# Antibody Fv variants against the tail terminator

Target, the tail terminator: MARPRLELQKILKDIVPNVYFQPPNNLQMAYPCIIYARDNMDVSYADNGPYRHAIRYEVTVIDQNPDSALVDQVALLPLASHNRFFTADNLNHDVFTLYF

Starting Fv, with VH and VL each numbered sequentially: VH: EVQLQESGPSLVKPSQTLSLTCSVTGDSESFFIWSWIRKFPGNKLEYMGYIRYRGKTYYHPSLKSRISITRDTSKNQHYLQLSSVTTEDTATYYCANGGLAYWGEGTLVTVSA VL: DIVLTQSPATLSVTPGDSVSLSCRASQSVPKLLHWYQQKSHESPRLLIKYESFLESGIPSRFSGSGSGTDFTLSINSVETEDFGMYFCQQGLKLPFTFGGGTKLEIK

In silico complex, binder last:
Amino acid sequence: MARPRLELQKILKDIVPNVYFQPPNNLQMAYPCIIYARDNMDVSYADNGPYRHAIRYEVTVIDQNPDSALVDQVALLPLASHNRFFTADNLNHDVFTLYF
Amino acid sequence: EVQLQESGPSLVKPSQTLSLTCSVTGDSESFFIWSWIRKFPGNKLEYMGYIRYRGKTYYHPSLKSRISITRDTSKNQHYLQLSSVTTEDTATYYCANGGLAYWGEGTLVTVSA
Amino acid sequence: DIVLTQSPATLSVTPGDSVSLSCRASQSVPKLLHWYQQKSHESPRLLIKYESFLESGIPSRFSGSGSGTDFTLSINSVETEDFGMYFCQQGLKLPFTFGGGTKLEIK
């Protein structure tokens, strides 16, 4: 069985160098970055055979640039959907759901 | 269930502007990026460009002088305009989401005098 | 632009045969290589994403593999519904590009 989180880590590192999986609250992060966390398992992707369950991830792009190209790159991934946008500490947050 | 459907004229004369509409049903704002792709005779596929939420666009460099992609969020529709067409723009035109996982049915546009 | 070269252009097989379709990229495309099927009079259908991940609803006889520049779509025991065009697509660099396609046809 593939190791989906490690594969996703590689894909996200191609988008931006700073990629953090479920970072602790006290981590000093470098920006721009992507953070991601496992959200849920979606077994609907296994309907037709002995095949792999898609895992639902929350993927957040954090960038000072309001026209961040990183947001576009995540939105262009298959099965990525944009949930919400917010600002905190002068950083733009774009939150996606991604099934991988 | 998300569905995409292209509409517009099937025949356009050279030098005119090709105008197509993509209608999205089943999800009014779930897609962040909306793409246009065309397939030429002979099975060559070309990614034409996209518009994203809040209106930022990307256009294929070879089309940049002739292409416009716009949207009307109140109608959940996205529009392709391609100006100064020639017979070489004859193709089947598709709209799709950003990740190219959901495609419309496609519409054949023939450019002929 | 990243050029994707598919081979063979046409592959004639009998149902039950196992086949492999090749896609070669002009530069490395790690993970962001996807495969589509297009049957006559239909739109492209995503089969395999991220080089090797089977899309929901696609039969397990389809599989994908690759190594950054060389990618393979395999069909184990071709069925009659599998005939049609197959395209690879890279999602690493804009503009996205597609291979020229492989036509899978009945012998």

Every complex described here is modeled, and every binding outcome is predicted from those models rather than measured.

## VL lysine 31 to valine

This CDR-L1 change gives a poorer predicted binder than the starting design, which remains the incumbent. VL Lys31 forms a salt bridge with target Glu7 and lies against Ile11. Valine keeps Ile11 and reaches target Phe100, but cannot pair with a carboxylate. A new salt bridge from VL Glu51 to target Arg3 apparently does not compensate.

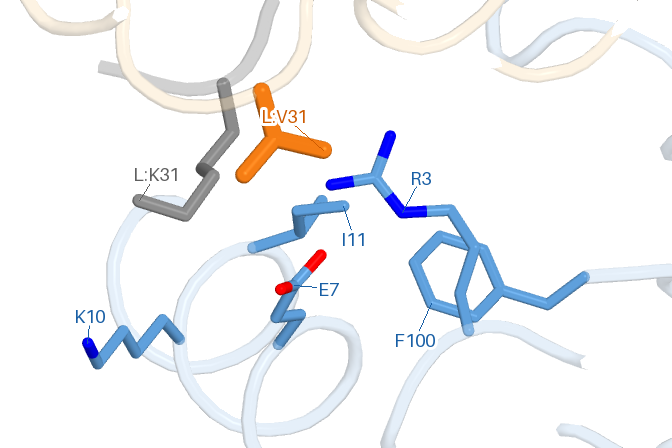
VL lysine 31 (old side chain, gray) to valine (new, orange), with target Glu7, Ile11 and Phe100 in blue. Dashes in these pictures mark polar contacts in a single prediction; some don't hold up in repeat predictions, and the text doesn't count them.

## VH tyrosine 102 to phenylalanine

The variant ranks about level with the incumbent and is not kept. In CDR-H3, tyrosine only grazes target Leu79. Phenylalanine makes fuller hydrophobic contact with it, to no evident advantage.

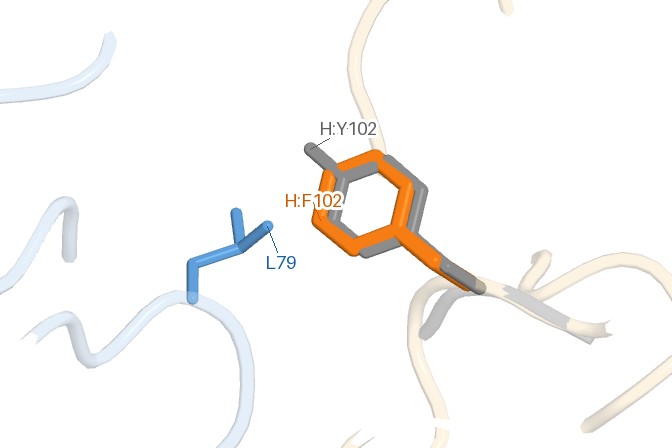
VH tyrosine 102 to phenylalanine, beside target Leu79.

## VH arginine 54 to phenylalanine and VH glycine 98 to valine

The calculation strongly disfavors this pair. In CDR-H2, Arg54 brushes target Phe85, while its replacement finds no stable partner. In CDR-H3, Gly98 skims target Ala75 and Leu76, whereas valine meets Leu79. These contacts do not explain so large a drop, though the loop may need glycine's small size or backbone freedom.

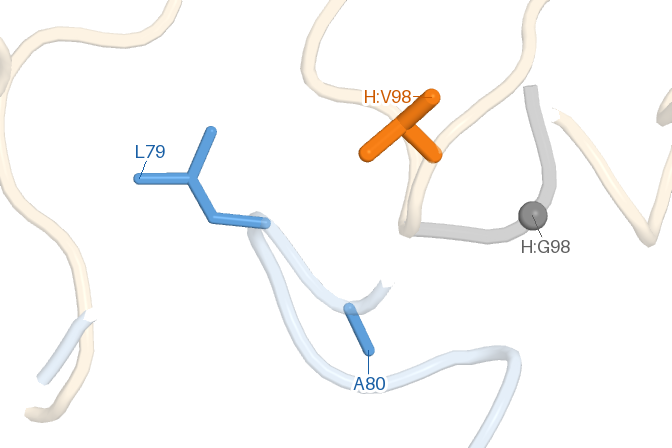
VH glycine 98 to valine near target Leu79 and Ala80, with the old binder overlaid on the new pose.

## VH phenylalanine 32 to tyrosine

Predicted binding is essentially unchanged, so phenylalanine stays. Either ring at this CDR-H1 position rests against target Val71, Ala75 and His82, and the added hydroxyl gains no hydrogen bond to the target.

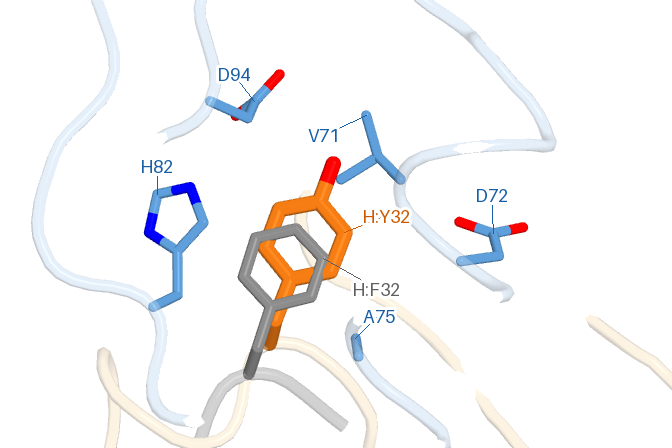
VH phenylalanine 32 to tyrosine, with target Val71, Ala75 and His82.

## VH arginine 52 to valine and VL phenylalanine 53 to aspartate

Together these changes rank worse. Valine in CDR-H2 gives up arginine's salt bridge to target Asp72. In CDR-L2, the phenyl ring lying against target Glu7 and Phe100 becomes a short acid that hardly reaches target Arg52 and Phe100. Either loss could outweigh the salt bridge gained between VH Arg54 and target Asp94.

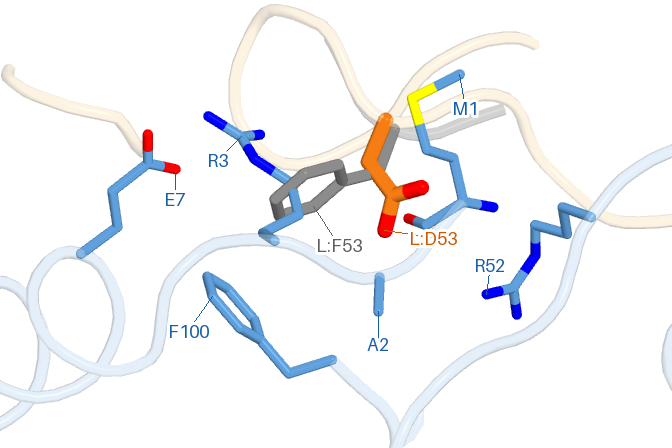
VL phenylalanine 53 to aspartate, with target Glu7, Arg52 and Phe100.

## VH tyrosine 50 to asparagine and VH lysine 56 to arginine

The calculation is indifferent to this CDR-H2 pair, and the incumbent stands. Asparagine loses tyrosine's hydrogen bond to target Asp72 and most of its contact with Leu76. Arginine drops lysine's salt bridge to Asp72 and just brushes target Asp67. New contacts elsewhere, including VH Arg52 against Asp72 and VL Glu55 against target Leu79, may offset these losses.

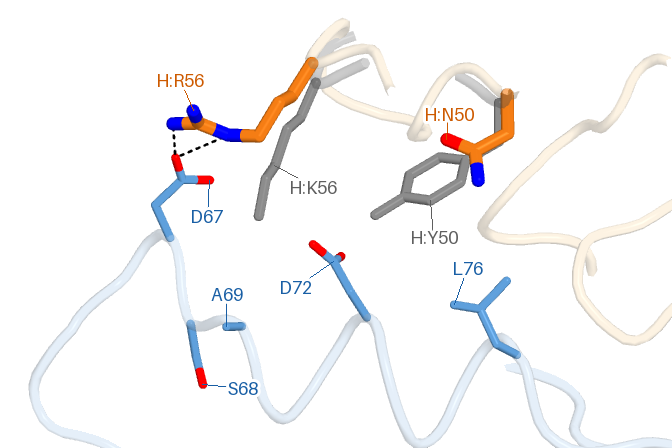
VH tyrosine 50 to asparagine and lysine 56 to arginine, with target Asp67, Asp72 and Leu76.

## VH arginine 52 to serine and VL tyrosine 50 to tryptophan

This variant is a poorer predicted binder. Serine scarcely reaches target Asp72, and the salt bridge disappears. In CDR-L2, tryptophan retains target Ile11, Pro78 and Phe100 and adds Leu77, but loses tyrosine's hydrogen bond to the Pro78 backbone. Extra hydrophobic contact seems not to repay the polar losses.

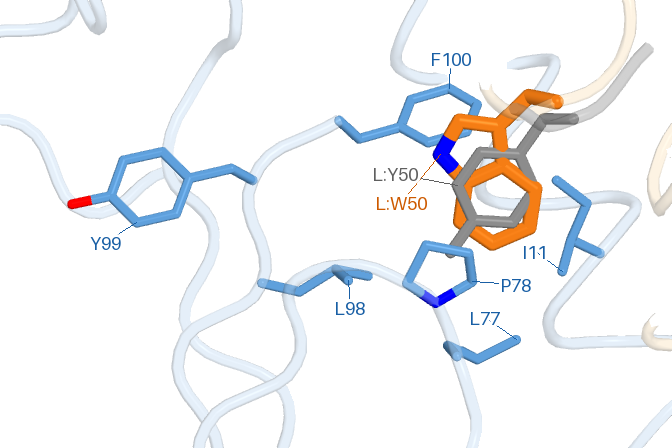
VL tyrosine 50 to tryptophan, among target Ile11, Leu77, Pro78 and Phe100.

## VL tyrosine 50 to asparagine

This single change is disfavored by the calculation. Asparagine keeps target Phe100 but loses Ile11 and Pro78, including the backbone hydrogen bond. Tyrosine probably suits this site because its ring covers a hydrophobic patch while carrying a hydroxyl out to the target backbone.

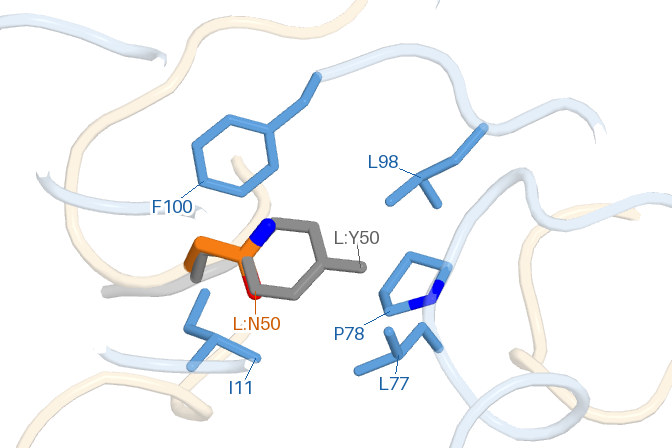
VL tyrosine 50 to asparagine, with target Ile11, Pro78 and Phe100.

## VH isoleucine 33 to arginine

Arginine at this CDR-H1 position ranks far worse. Isoleucine fits against the target helix at Asp72, Ala75 and Leu76. The variant cannot be placed reliably, so its contacts are unknown. A long, charged side chain plausibly fits this largely nonpolar spot badly, despite the nearby acid.

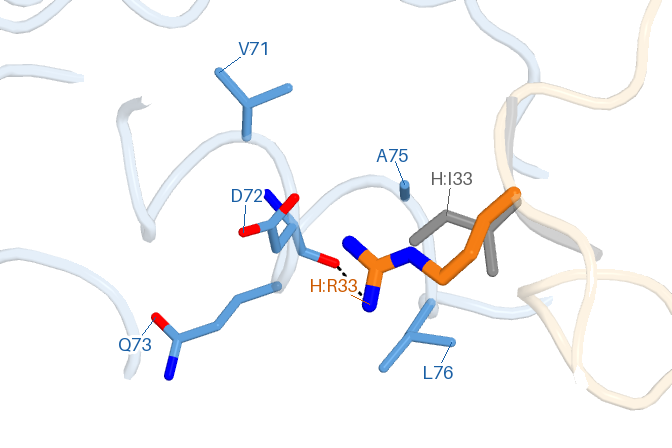
VH isoleucine 33 to arginine, with target Asp72, Ala75 and Leu76.

## VH phenylalanine 32 to leucine and VL phenylalanine 53 to tyrosine

The ranking hardly moves, and neither change is kept. Leucine holds target Ala75 and His82 while exchanging Val71 for target Phe96. Tyrosine keeps target Phe100, hydrogen-bonds to Glu7 and adds target Pro4 and Arg52. Both sites appear tolerant, although opposing effects could cancel.

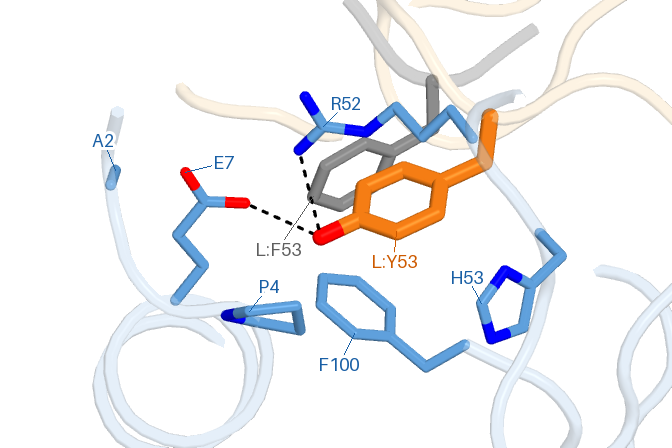
VL phenylalanine 53 to tyrosine, with target Pro4, Glu7, Arg52 and Phe100.

## VL histidine 34 to methionine and VL tyrosine 50 to valine

The pair ranks worse than the incumbent. Methionine in CDR-L1 contacts target Pro78, as histidine does. Valine retains only target Phe100 among tyrosine's partners. This resembles the asparagine variant, making the loss of VL Tyr50 the likelier cause.

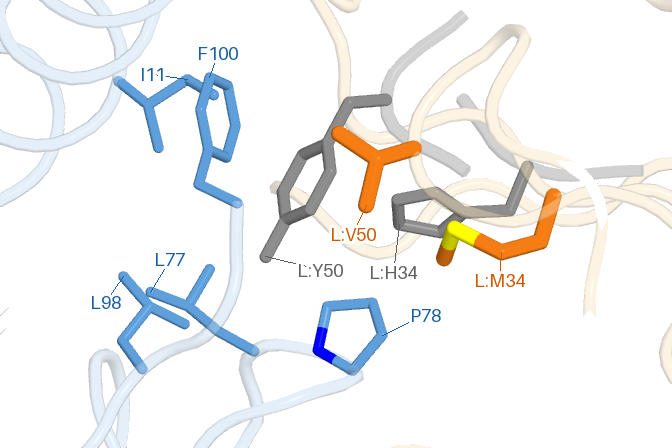
VL histidine 34 to methionine and tyrosine 50 to valine, with target Ile11, Pro78 and Phe100.

## VH isoleucine 33 to tryptophan and VL lysine 31 to histidine

The result is a poorer predicted binder. Tryptophan keeps isoleucine's partners, adds target Val71, His82 and Phe96, and hydrogen-bonds to Asp72. However, neighboring VH Phe32 loses target Val71 and Ala75, which suggests crowding. Histidine lies against target Lys10 and Ile11 without the Glu7 salt bridge, a loss shared with the earlier valine.

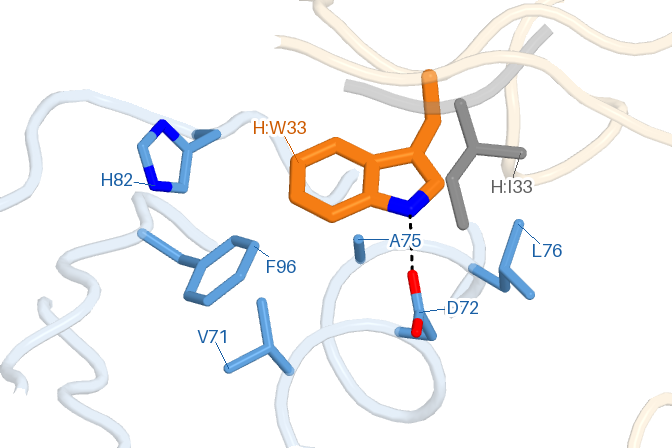
VH isoleucine 33 to tryptophan, with target Val71, Asp72, Ala75 and His82.

## VH serine 30 to glycine and VH lysine 56 to arginine

The calculation favors this variant, which becomes the incumbent. In CDR-H1, serine only skims target Ser81 and His82. Glycine forms a backbone-to-backbone hydrogen bond with His82, perhaps through its greater flexibility.

VH Arg56 preserves the salt bridge to target Asp72, touches Ala69 and hydrogen-bonds to the backbones of Asp67 and Ser68, as suits a guanidinium group with several donors. VH Arg52 also bonds to the Ser68 backbone. Arg56 formed no such network alongside VH Asn50, so context seems to matter, and neither change can take sole credit.

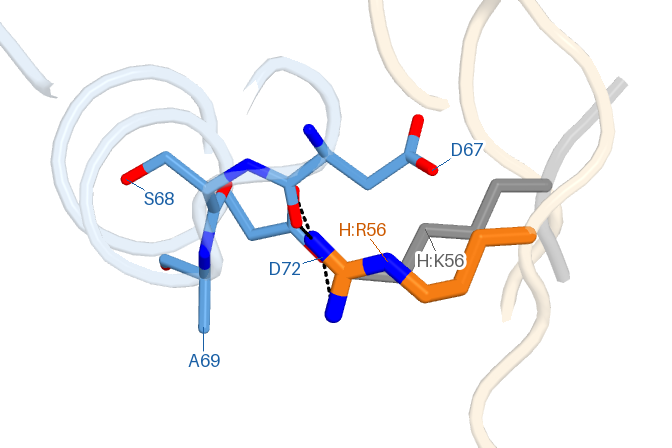
VH lysine 56 to arginine, with target Asp67, Ser68, Ala69 and Asp72.

## VL histidine 34 to tryptophan and VL phenylalanine 53 to tyrosine

Against the new incumbent, this pair ranks far worse. Tryptophan still contacts target Pro78, and tyrosine keeps Phe100 while adding target Arg52 and a hydrogen bond to Glu7. The contacts leave the drop unexplained. Since VL Tyr53 was tolerated in another pairing, tryptophan's bulk is the likelier problem.

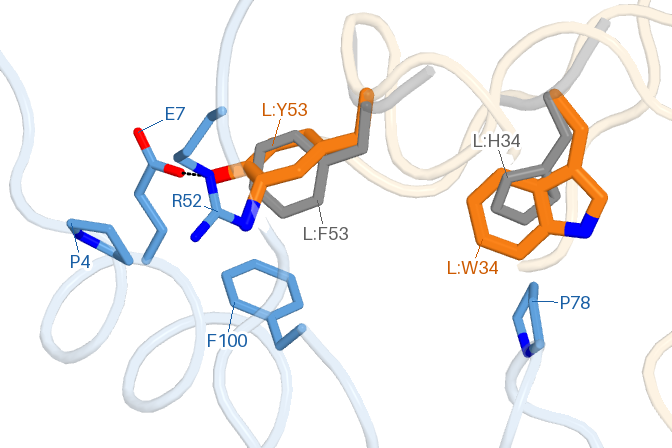
VL histidine 34 to tryptophan and phenylalanine 53 to tyrosine, with target Glu7, Arg52, Pro78 and Phe100.

## VH arginine 52 to asparagine

This variant is a better predicted binder and takes over as incumbent, carrying VH Gly30 and Arg56 with it. Arginine's salt bridge to target Asp72 and bond to the Ser68 backbone give way to a compact amide that rests against Asp72 and hydrogen-bonds to it. VH Arg54 gains a salt bridge to target Asp94, though that also appeared in the disfavored VH Val52 variant. Continued bonding to Asp72 may distinguish asparagine from valine and serine, but neither was tried alone.

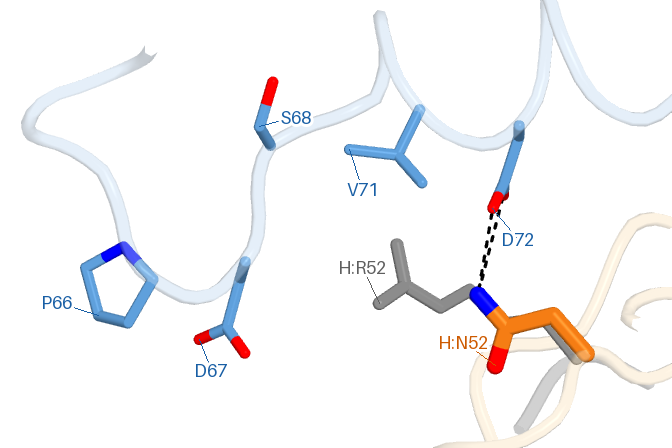
VH arginine 52 to asparagine, with target Ser68 and Asp72.

## VH glycine 30 to arginine and VH tyrosine 102 to asparagine

These changes are disfavored by the calculation. Neither new residue holds a lasting contact with the target. Losing glycine's backbone bond to target His82 probably matters more than losing tyrosine's marginal contact with Leu79.

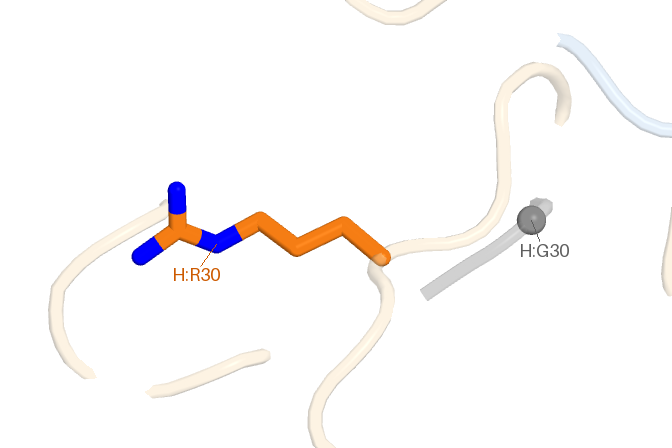
VH glycine 30 to arginine, with the old binder overlaid on the new pose and no target residue near enough to draw.

## VH glycine 98 to aspartate and VL tyrosine 50 to leucine

This combination is a far poorer predicted binder. Aspartate, like glycine, only grazes target Ala75 and Leu76, but brings a charge beside these nonpolar residues. Leucine touches target Leu79 and Phe100 while giving up Ile11 and Pro78. The hydrogen bonds from VH Gly30 to target His82 and from VH Arg56 to target Ser68 also vanish, suggesting wider disruption.

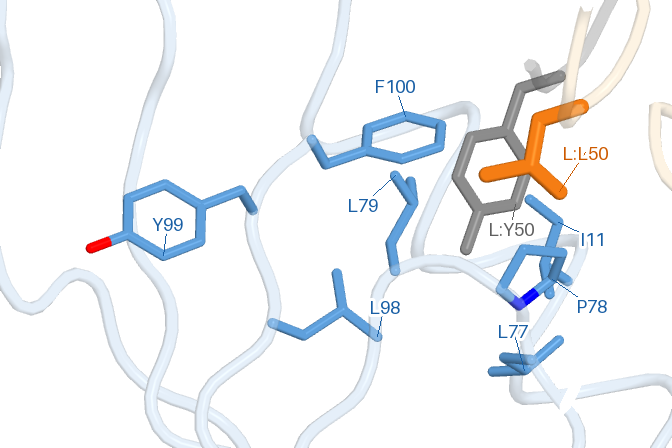
VL tyrosine 50 to leucine, with target Ile11, Pro78, Leu79 and Phe100.

## VH serine 30 to glycine, arginine 52 to asparagine and lysine 56 to arginine

The best design overall carries these three changes and an unaltered VL. It ranks far better than the start, with a confidently modeled interface.

Final Fv: VH: EVQLQESGPSLVKPSQTLSLTCSVTGDSEGFFIWSWIRKFPGNKLEYMGYINYRGRTYYHPSLKSRISITRDTSKNQHYLQLSSVTTEDTATYYCANGGLAYWGEGTLVTVSA VL: DIVLTQSPATLSVTPGDSVSLSCRASQSVPKLLHWYQQKSHESPRLLIKYESFLESGIPSRFSGSGSGTDFTLSINSVETEDFGMYFCQQGLKLPFTFGGGTKLEIK

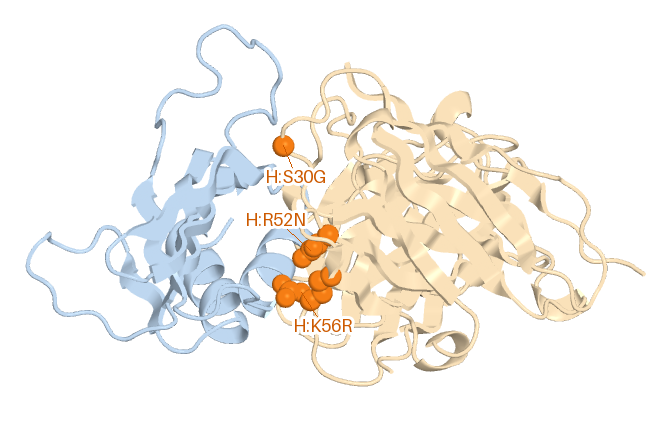
The final complex, with the target pale blue, the binder pale orange and the changed side chains as orange spheres.

The predictions favor a binder that surrounds target Asp72 with hydrogen-bond donors: VH Tyr50, Asn52 and Arg56, the last also supplying charge and reaching the target backbone. They favor moderately sized hydrophobic residues over target Ala75 and Leu76, supplied by VH Phe32 and Ile33 with VL Leu94 and Phe96. VH Gly30, adopted together with Arg56, adds a backbone link to target His82.

On VL, the clearest preference is for Tyr50, which covers target Ile11, Pro78 and Phe100 and bonds to the Pro78 backbone. Every variant replacing it ranks worse, as do both that remove VL Lys31 and its salt bridge to target Glu7.

The calculations argue against arginine at VH 33. Less certainly, because the changes came in pairs, they discourage tryptophan at VH 33 or VL 34 and replacement of VH Gly98. Conservative changes at VH 32, VH 102 and VL 53 appear to offer little, and added contacts alone do not ensure a better predicted binder.